# Reshaping a minibinder against a Bacillaceae SGNH esterase

The target was an SGNH hydrolase-type esterase domain-containing protein from Bacillaceae.

Target sequence: MRYLAIGDGLCSGIGASFLSPGFIHRHARMAEEVLKERVSVTSIARSTYRSNDIYTLLEEKRVKDAMKDSGIIVLSAGHQDYIDAMNKYKENKNETEFFRSLKTCKSNIDDIVQKIKDMKSEQNDKYMLIILGLHNPYPEDENAEKWIKNFNRYMESMARKPPIYALNIHQYFKGEEEKWCTRDLLYPNNDGHRELARKMHEIGYAAIHEEVPVNK

Starting minibinder: MTREEMRARVRELEEELRRLYRRIMEIKARHGGKPGPYQSNKELFDKYQELKDEYMNILRRLR

A model of the two together, with the target as the first chain:
């Protein structure tokens, strides 16, 4: 089974300690146990990637090939978009511009998801796509909270039925940021990565695993 | 790749990951333990994570 992680520094494993697996590799291990086969992770992720950069990646042959070959696909986008928007907002306090960045980010991710669905529909192969939401690195800012809550709800709205799923990371991390994040709150720590992997595992594998166990 | 080749590659990756991690820790020390090193040094963290991805994949294959 091939597993594609595409996106930004969240899915690349930033915030995990030395040689500790991030949530993608933790989830891949859990998937191996259920699917009874090896899961090979291809990670196309950089901490510099914004949602428009990720859309552009989908035109590259190596990314198209990885997408077509993968049964499990995880999309992480919007983290750097949000950080950029917060940095500008801290300086200029322009709420209109801040929430325009949210609209642009959501539109870019909608385009990414549609492109993935189009690529996968050409092959008739079973797949699952998990769209990751975001935790809030700025929990004390009311507008930051509104941006993040809206973002996560929008990711869920694109994932109404299999094979598309979403993980509302804000919902799970709210109130746990100091426990599950790095000191600057920008990335999950080891505990945060473990929790995210567990939540991804709870989605299950029904979209790519046709057999229904008699006792389950 | 053979199991012997995978084990050799794991040893190479552990050495390089340790070198990169020492640089990361030096940068964190210059921040005085303050938040923020991940945004200031993205290429170093991305390189570390790239090699760590390969390392984790090989370790799963060896099990």
């Amino acid at each position: 089974m091939r597993y594609l992680a595409i996106g930004d520094g969240l899915c690349s494993g930033i915030g995990a300690s030395f040689l500790s697996p991030g949530f993608i590799h933790r989830h891949a291990r859990m998937a191996e146990e259920v699917l009874k086969e090896r899961v090979s992770v291809t990670s196309i992720a950089r901490s510099t990637y914004r949602s428009n950069d990720i859309y552009t990646l989908l035109e590259e042959k190596r990314v198209k090939d990885a997408m077509k070959d993968s049964g499990i696909i995880v999309l992480s986008a919007g983290h750097q978009d949000y950080i950029d928007a917060m940095n500008k907002y801290k300086e200029n306090k322009n709420e209109t511009e801040f929430f325009r960045s949210l609209k642009t980010c959501k539109s870019n991710i909608d385009d990414i998801v549609q492109k993935i669905k189009d690529m996968k529909s050409e092959q008739n192969d079973k797949y699952m796509l998990i769209i990751l939401g975001l935790h809030n690195p700025y929990p004390e800012d009311e507008n930051a909270e509104k941006w993040i809550k809206n973002f996560n709800r929008y990711m869920e709205s694109m994932a109404r039925k299999p094979p598309i799923y979403a993980l509302n990371i804000h919902q799970y991390f709210k109130g746990e940021e100091e426990k599950w994040c790095t000191r600057d709150l920008l990335y999950p720590n080891n505990d945060g990565h473990r929790e995210l992997a567990r939540k991804m595992h709870e989605i299950g594998y029904a979209a790519i695993h046709e057999e229904v166990p008699v006792n389950k | 790749m053979t199991r012997e080749e995978m084990r050799a590659r794991v040893r190479e990756l552990e050495e390089e990951l340790r070198r990169l991690y020492r640089r990361i820790m030096e940068i964190k020390a210059r921040h005085g333990g303050k938040p923020g090193p991940y945004q200031s040094n993205k290429e170093l963290f991305d390189k570390y994570q790239e090699l760590k991805d390969e390392y984790m994949n090989i370790l799963r294959r060896l099990r």

All structures and binding effects described here were predicted by computer, and none was measured.

## Binder positions 21, 39 and 60

The first mutant, Y21Q with Q39E, was predicted to bind better than the starting design and became the current lead. Binder Gln21 rested against target Phe18, as the tyrosine had. Binder Gln39 had hydrogen-bonded to target Gln80 and touched Ile83 and Leu186, whereas glutamate found no lasting partner. The binder also shifted, bringing its Glu14 against target Leu19 and its Leu17 against target Phe18. That packing may have helped, but neither replacement was tested alone.

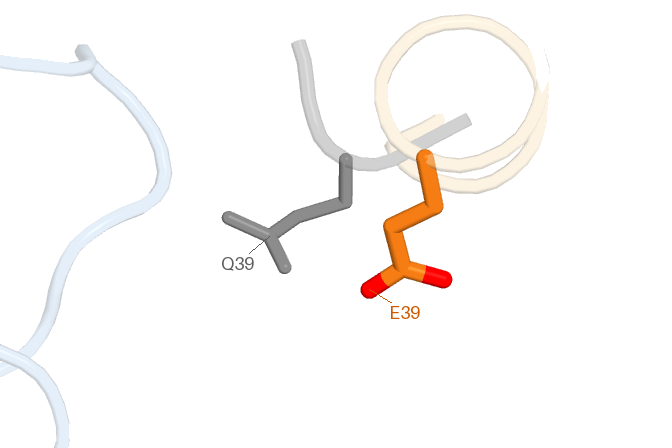
Q39E, with the old binder laid onto the new pose, the old side chain gray and the new one orange; target residues, blue in other close-ups, are too distant to appear. In every panel, a dashed line is a polar contact in that particular model; the text goes by what most predictions agree on, which may be fewer bonds.

Q21E with R60D was predicted to weaken binding. Binder Arg60 had formed a salt bridge with target Glu32 and hydrogen bonds to His25 and the Val39 backbone. Aspartate paired with target Arg29 instead, but gave up those bonds and put negative charge near Glu32, probably a poor trade. Binder position 21 stayed against target Phe18.

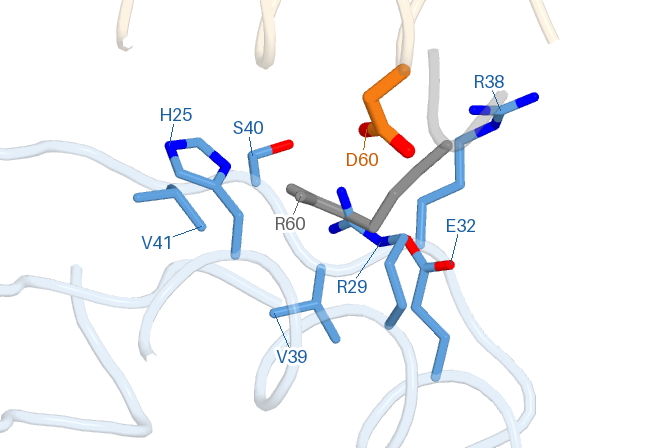
R60D beside target His25, Arg29, Glu32 and Arg38.

## The end of helix 2 and the face of helix 1

P18, R40 and Y61 entered through the replacements R18P, S40R and R61Y, which were together superior by the score and were carried forward. Binder Arg61 had sat against target Arg38, positive beside positive. Tyrosine kept that packing without the repulsion and added a hydrogen bond to the target's Val39 backbone, a plausible source of the gain. Binder Pro18 still touched target Phe18, while binder position 40 had no stable contact before or after.

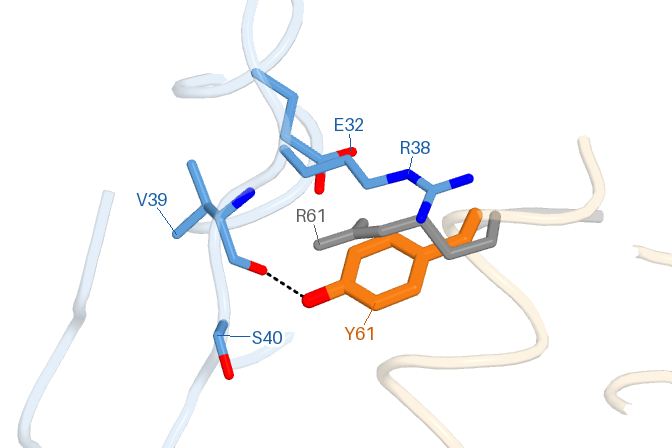
R61Y near target Arg38, Val39 and Ser40.

A mutant carrying L17G and R60P was predicted to bind worse than the current lead. Glycine removed the side chain that had leaned on target Leu19. Binder Pro60 touched target Arg29 and Arg38 but lost arginine's bonds to His25, Glu32 and Val39, and the binder moved. Both new residues also tend to destabilize helices, which may have added to the cost.

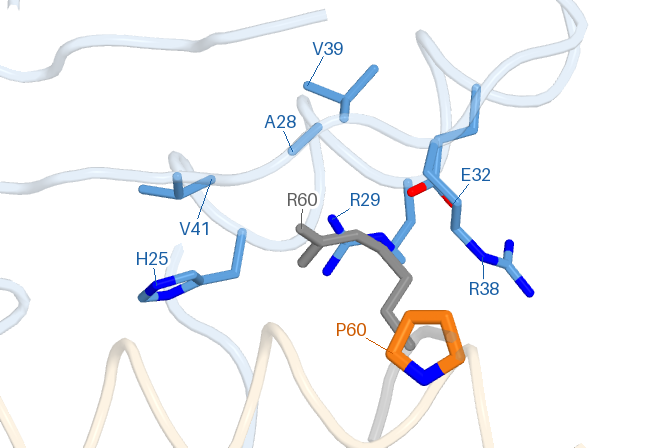
R60P among target His25, Arg29, Glu32 and Arg38.

Combining L17Y, K42W and Y61E was predicted to weaken binding greatly. Binder position 17 switched from target Leu19 to Phe18, and binder Trp42 exchanged lysine's salt bridge with target Glu60 for packing against Thr48. Binder Glu61 only grazed target Arg38 and Ser40. An opposite charge might seem ideal beside arginine, but here it made no salt bridge to replace tyrosine's contacts.

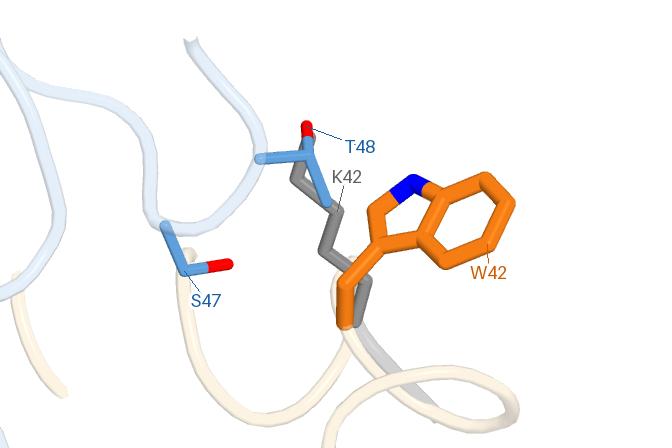
K42W near target Ser47 and Thr48, with the old binder laid onto the new pose.

## Helix 2 across target His25 and Arg38

D46R with D53L was far inferior by the score. In the current lead, binder Asp46 formed a salt bridge with target Arg46, and binder Asp53 hydrogen-bonded to target His25 and Ser43. The mutant could not be placed reliably, so its contacts were unknown. Reversing one charge and removing the other side chain's ability to hydrogen-bond could each have contributed.

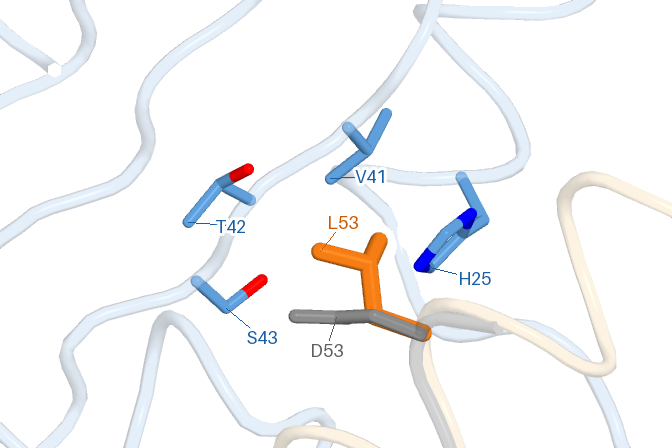
D53L laid onto the earlier design's pose, near target His25, Thr42 and Ser43.

P18R with M56F was predicted to strengthen binding, making this mutant the current lead. Binder Phe56 met the same target residues as methionine had: Leu19, Ser20, Pro21 and His25. Its broad, rigid ring may have fitted them more snugly. Restoring binder Arg18 kept the contact with target Phe18 and removed a proline that may have strained helix 1. Elsewhere, binder Gln49 gained a hydrogen bond to target Ser12.

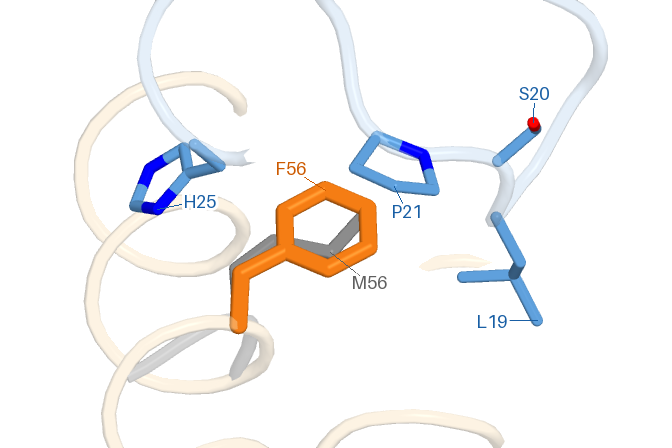
M56F against target Leu19, Ser20, Pro21 and His25.

With E14D, E39N and Y61E, the design was predicted to bind much worse. The shorter binder Asp14 hardly reached target Leu19, and binder Asn39 lost the hydrogen bond that glutamate had by then formed with target Thr48. Binder Glu61 again sacrificed the packing against target Arg38 and the bond to the Val39 backbone. Every replacement thinned a contact, so the blame could not be divided.

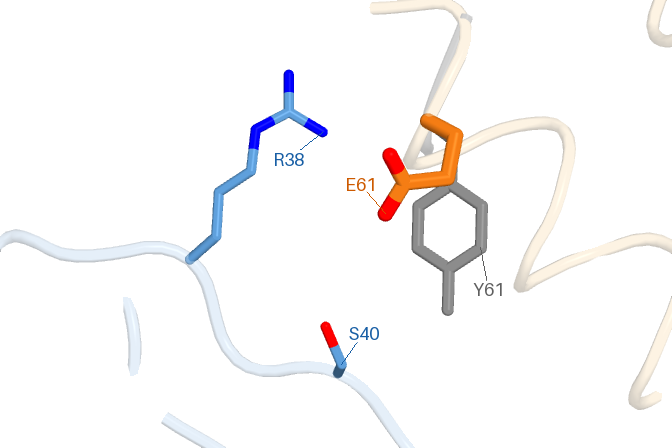
Y61E near target Arg38 and Ser40, with the old binder laid onto the new pose.

The double lysine mutant, D53K and Y61K, was far inferior by the score. No dependable bound arrangement emerged. The replacements removed the aspartate that bonded to target His25 and Ser43, along with the tyrosine that lay against Arg38. Lysine's charged tip cannot accept hydrogen bonds, and at binder position 61 it may also have repelled the target arginine.

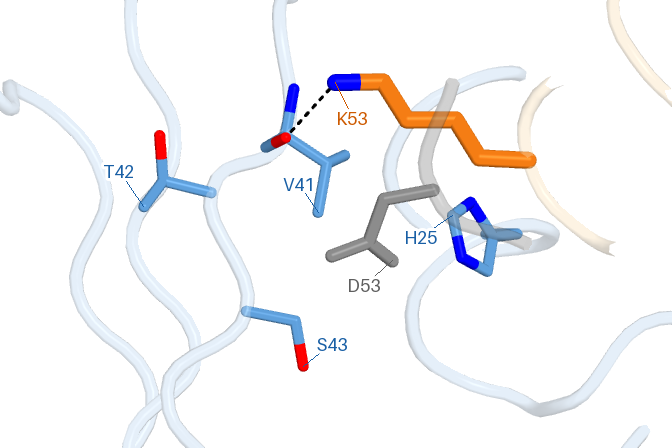
D53K with target His25, Val41, Thr42 and Ser43.

D53E and Y55R together were predicted to weaken binding sharply. Binder Glu53 kept its charge and the bond to the target's Ser43 backbone, but lost the hydrogen bonds to the His25 and Ser43 side chains. This suggested that length mattered as well as charge. Binder Arg55 also scarcely met target Leu19, whose greasy side chain had supported the tyrosine ring, and the pose changed.

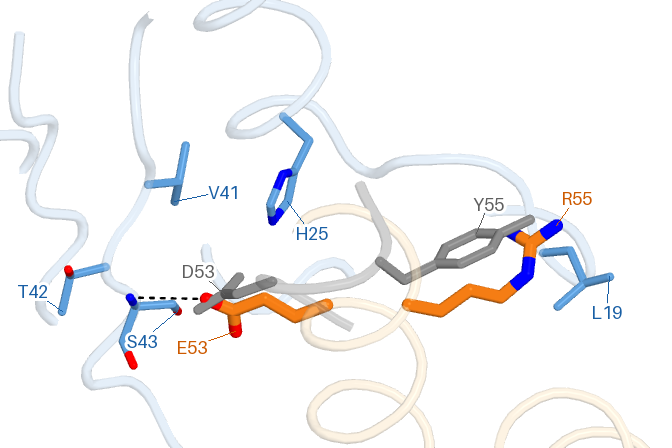
D53E and Y55R near target Leu19, His25 and Ser43.

Q21Y, F56M and Y61R, all returns to starting residues, gave a mutant predicted to bind far worse. Binder positions 21 and 56 kept their partners, while binder Arg61 lost the bond to the target's Val39 backbone and again faced the like charge of Arg38. The result supported the current lead's Gln21, Phe56 and Tyr61 as a set, without showing which mattered most.

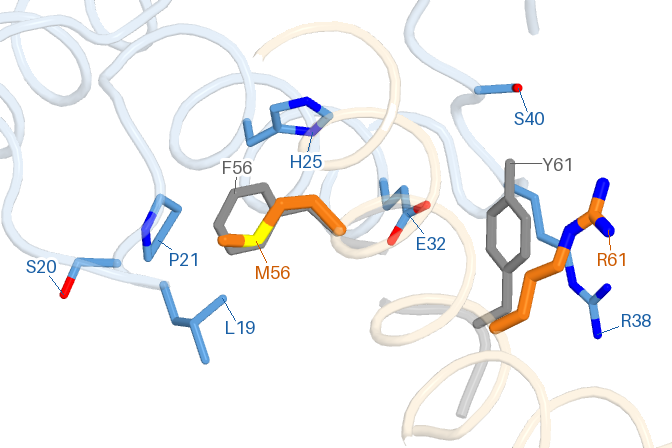
F56M and Y61R beside target Leu19, Pro21, His25 and Arg38.

## Along the target strand from Val39 to Ser43

By the score, the combination of R18K, Q21E and N57E was greatly inferior. Both helix 1 replacements stayed against target Phe18. Binder Asn57 had hydrogen-bonded to the backbone of target Val41, but the longer glutamate bonded to Ser40 instead, and binder Tyr61 lost its bond to target Val39. A looser hold on this strand's backbone was a plausible cause.

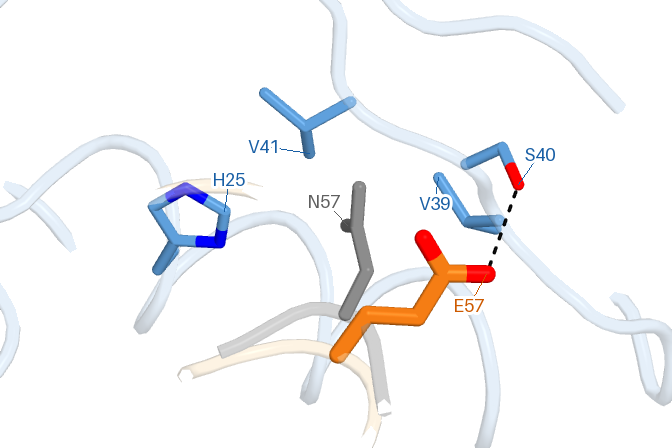
N57E alongside target Val39, Ser40 and Val41.

Pairing Q49S with D53Y was predicted to weaken binding substantially. Binder Ser49 fell short of glutamine's hydrogen bond to target Ser12. Binder Tyr53 lay against target Ser12, His25, Val41 and Ser43 and bonded to the Cys11 backbone, but aspartate's hydrogen bonds vanished as the binder shifted. The added bulk apparently did not make up for the lost polar contacts.

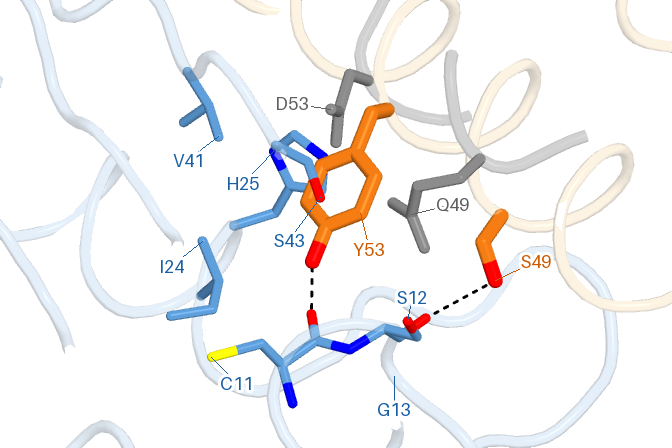
D53Y and Q49S among target Cys11, Ser12, His25 and Ser43.

The mutant with Y38F, Q49L and N57D was predicted to bind much worse. Binder Phe38 left target Arg46 and Thr48, where tyrosine had rested, and binder Leu49 touched target Ser12 without hydrogen-bonding to it. Binder Asp57 kept the bond to the target's Val41 backbone but lost its packing against Ser40 and Val41. Although each side chain stayed similar in size, the binder settled differently.

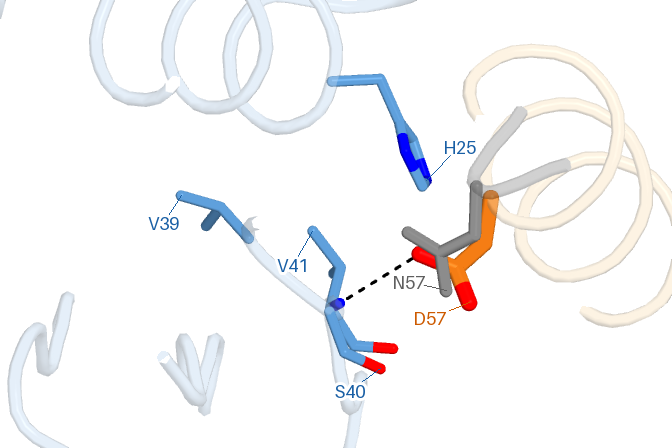
N57D near target His25, Ser40 and Val41.

## Around the target loop from Phe18 to Pro21

L17F with D46Q was inferior to the current lead by the score. Binder Phe17 touched target Phe18 and Leu19, just as leucine had. Neutral binder Gln46 lost the salt bridge to target Arg46 and only brushed Ser43 and Arg62, making the missing charge pair the likelier explanation.

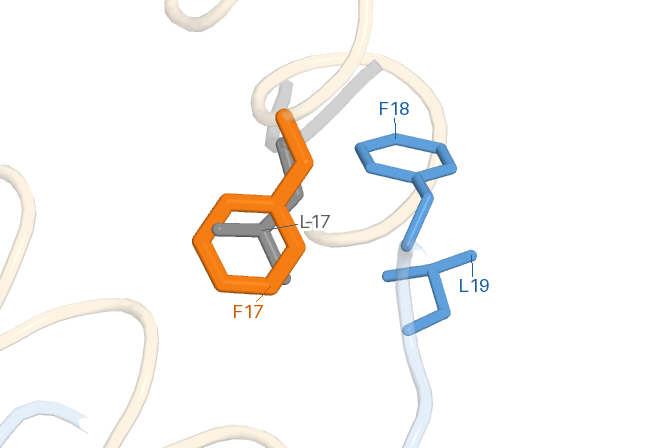
L17F against target Phe18 and Leu19.

Y55F, F56S and Y61V were jointly predicted to weaken binding by a wide margin. Binder Phe55 still covered target Leu19. However, the small binder Ser56 retained only target His25, leaving Leu19, Ser20 and Pro21, and binder Val61 touched target Arg38 without bonding to Val39. Losing the large rings at binder positions 56 and 61 probably mattered most.

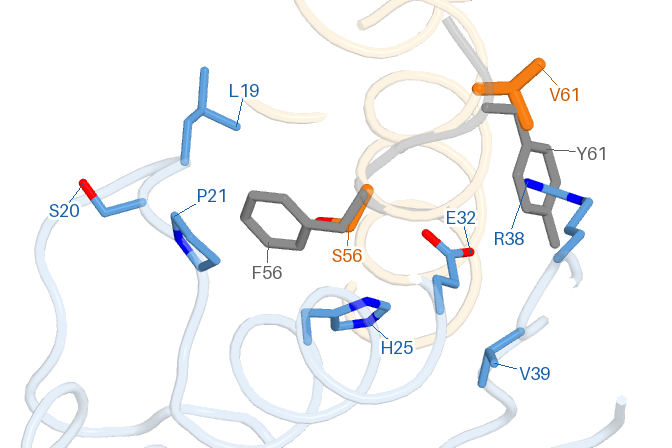
F56S and Y61V near target Leu19, Pro21, His25, Arg38 and Val39.

F56T, N57W and R60Q produced a mutant that was far inferior by the score. Its placement was too uncertain to assign contacts. It lacked the ring that had covered the target loop, the asparagine that had bonded to target Val41 and the charge that had paired with target Glu32, perhaps too much to lose at once.

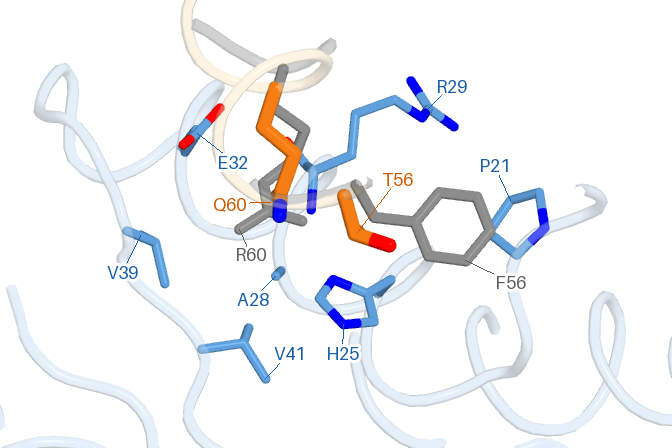
R60Q and F56T laid onto the earlier design's pose, near target Pro21, His25 and Glu32.

## What this target wants from a binder

The best design overall was the lead established by P18R and M56F. It differed from the start by Y21Q, Q39E, S40R, M56F and R61Y, and was predicted to bind far better, with a confidently modelled interface.

Final sequence: MTREEMRARVRELEEELRRLQRRIMEIKARHGGKPGPYERNKELFDKYQELKDEYFNILRYLR

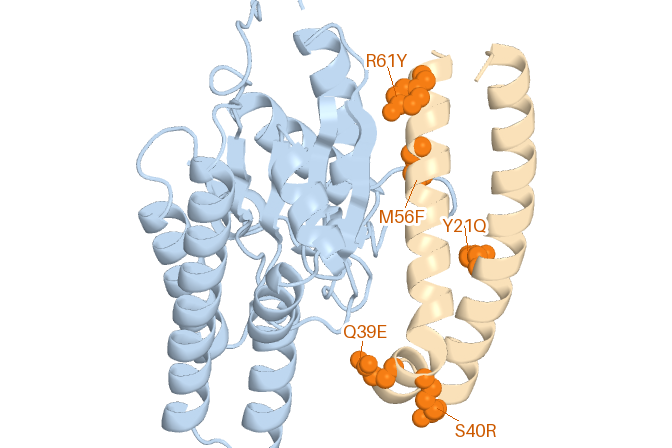
The whole final complex, with the target pale blue, the binder pale orange and side chains that differ from the start as orange spheres.

The predictions favored an interface carried mainly by helix 2, although replacements always came in groups, so each preference remains an inference. Its polar core was a short, acidic Asp53 facing target His25 and Ser43, an Asn57 amide along the target's Val41 backbone, and a long, positive Arg60 reaching target Glu32. Binder Asp46 supplied a negative partner for target Arg46, and binder Gln49 a hydrogen bond for target Ser12.

Around that core, the predictions favored aromatic rings: binder Phe56 over target Leu19 to Pro21, binder Tyr55 on target Leu19, and binder Tyr61 against target Arg38 and Val39. From helix 1, binder Glu14, Leu17, Arg18 and Gln21 helped cover target Phe18 and Leu19.

The predictions went against every mutant that replaced binder Asp46, Gln49, Asp53, Asn57 or Arg60, even conservatively. They also argued for avoiding small residues at binder position 56, and either charge in place of the tyrosine at position 61.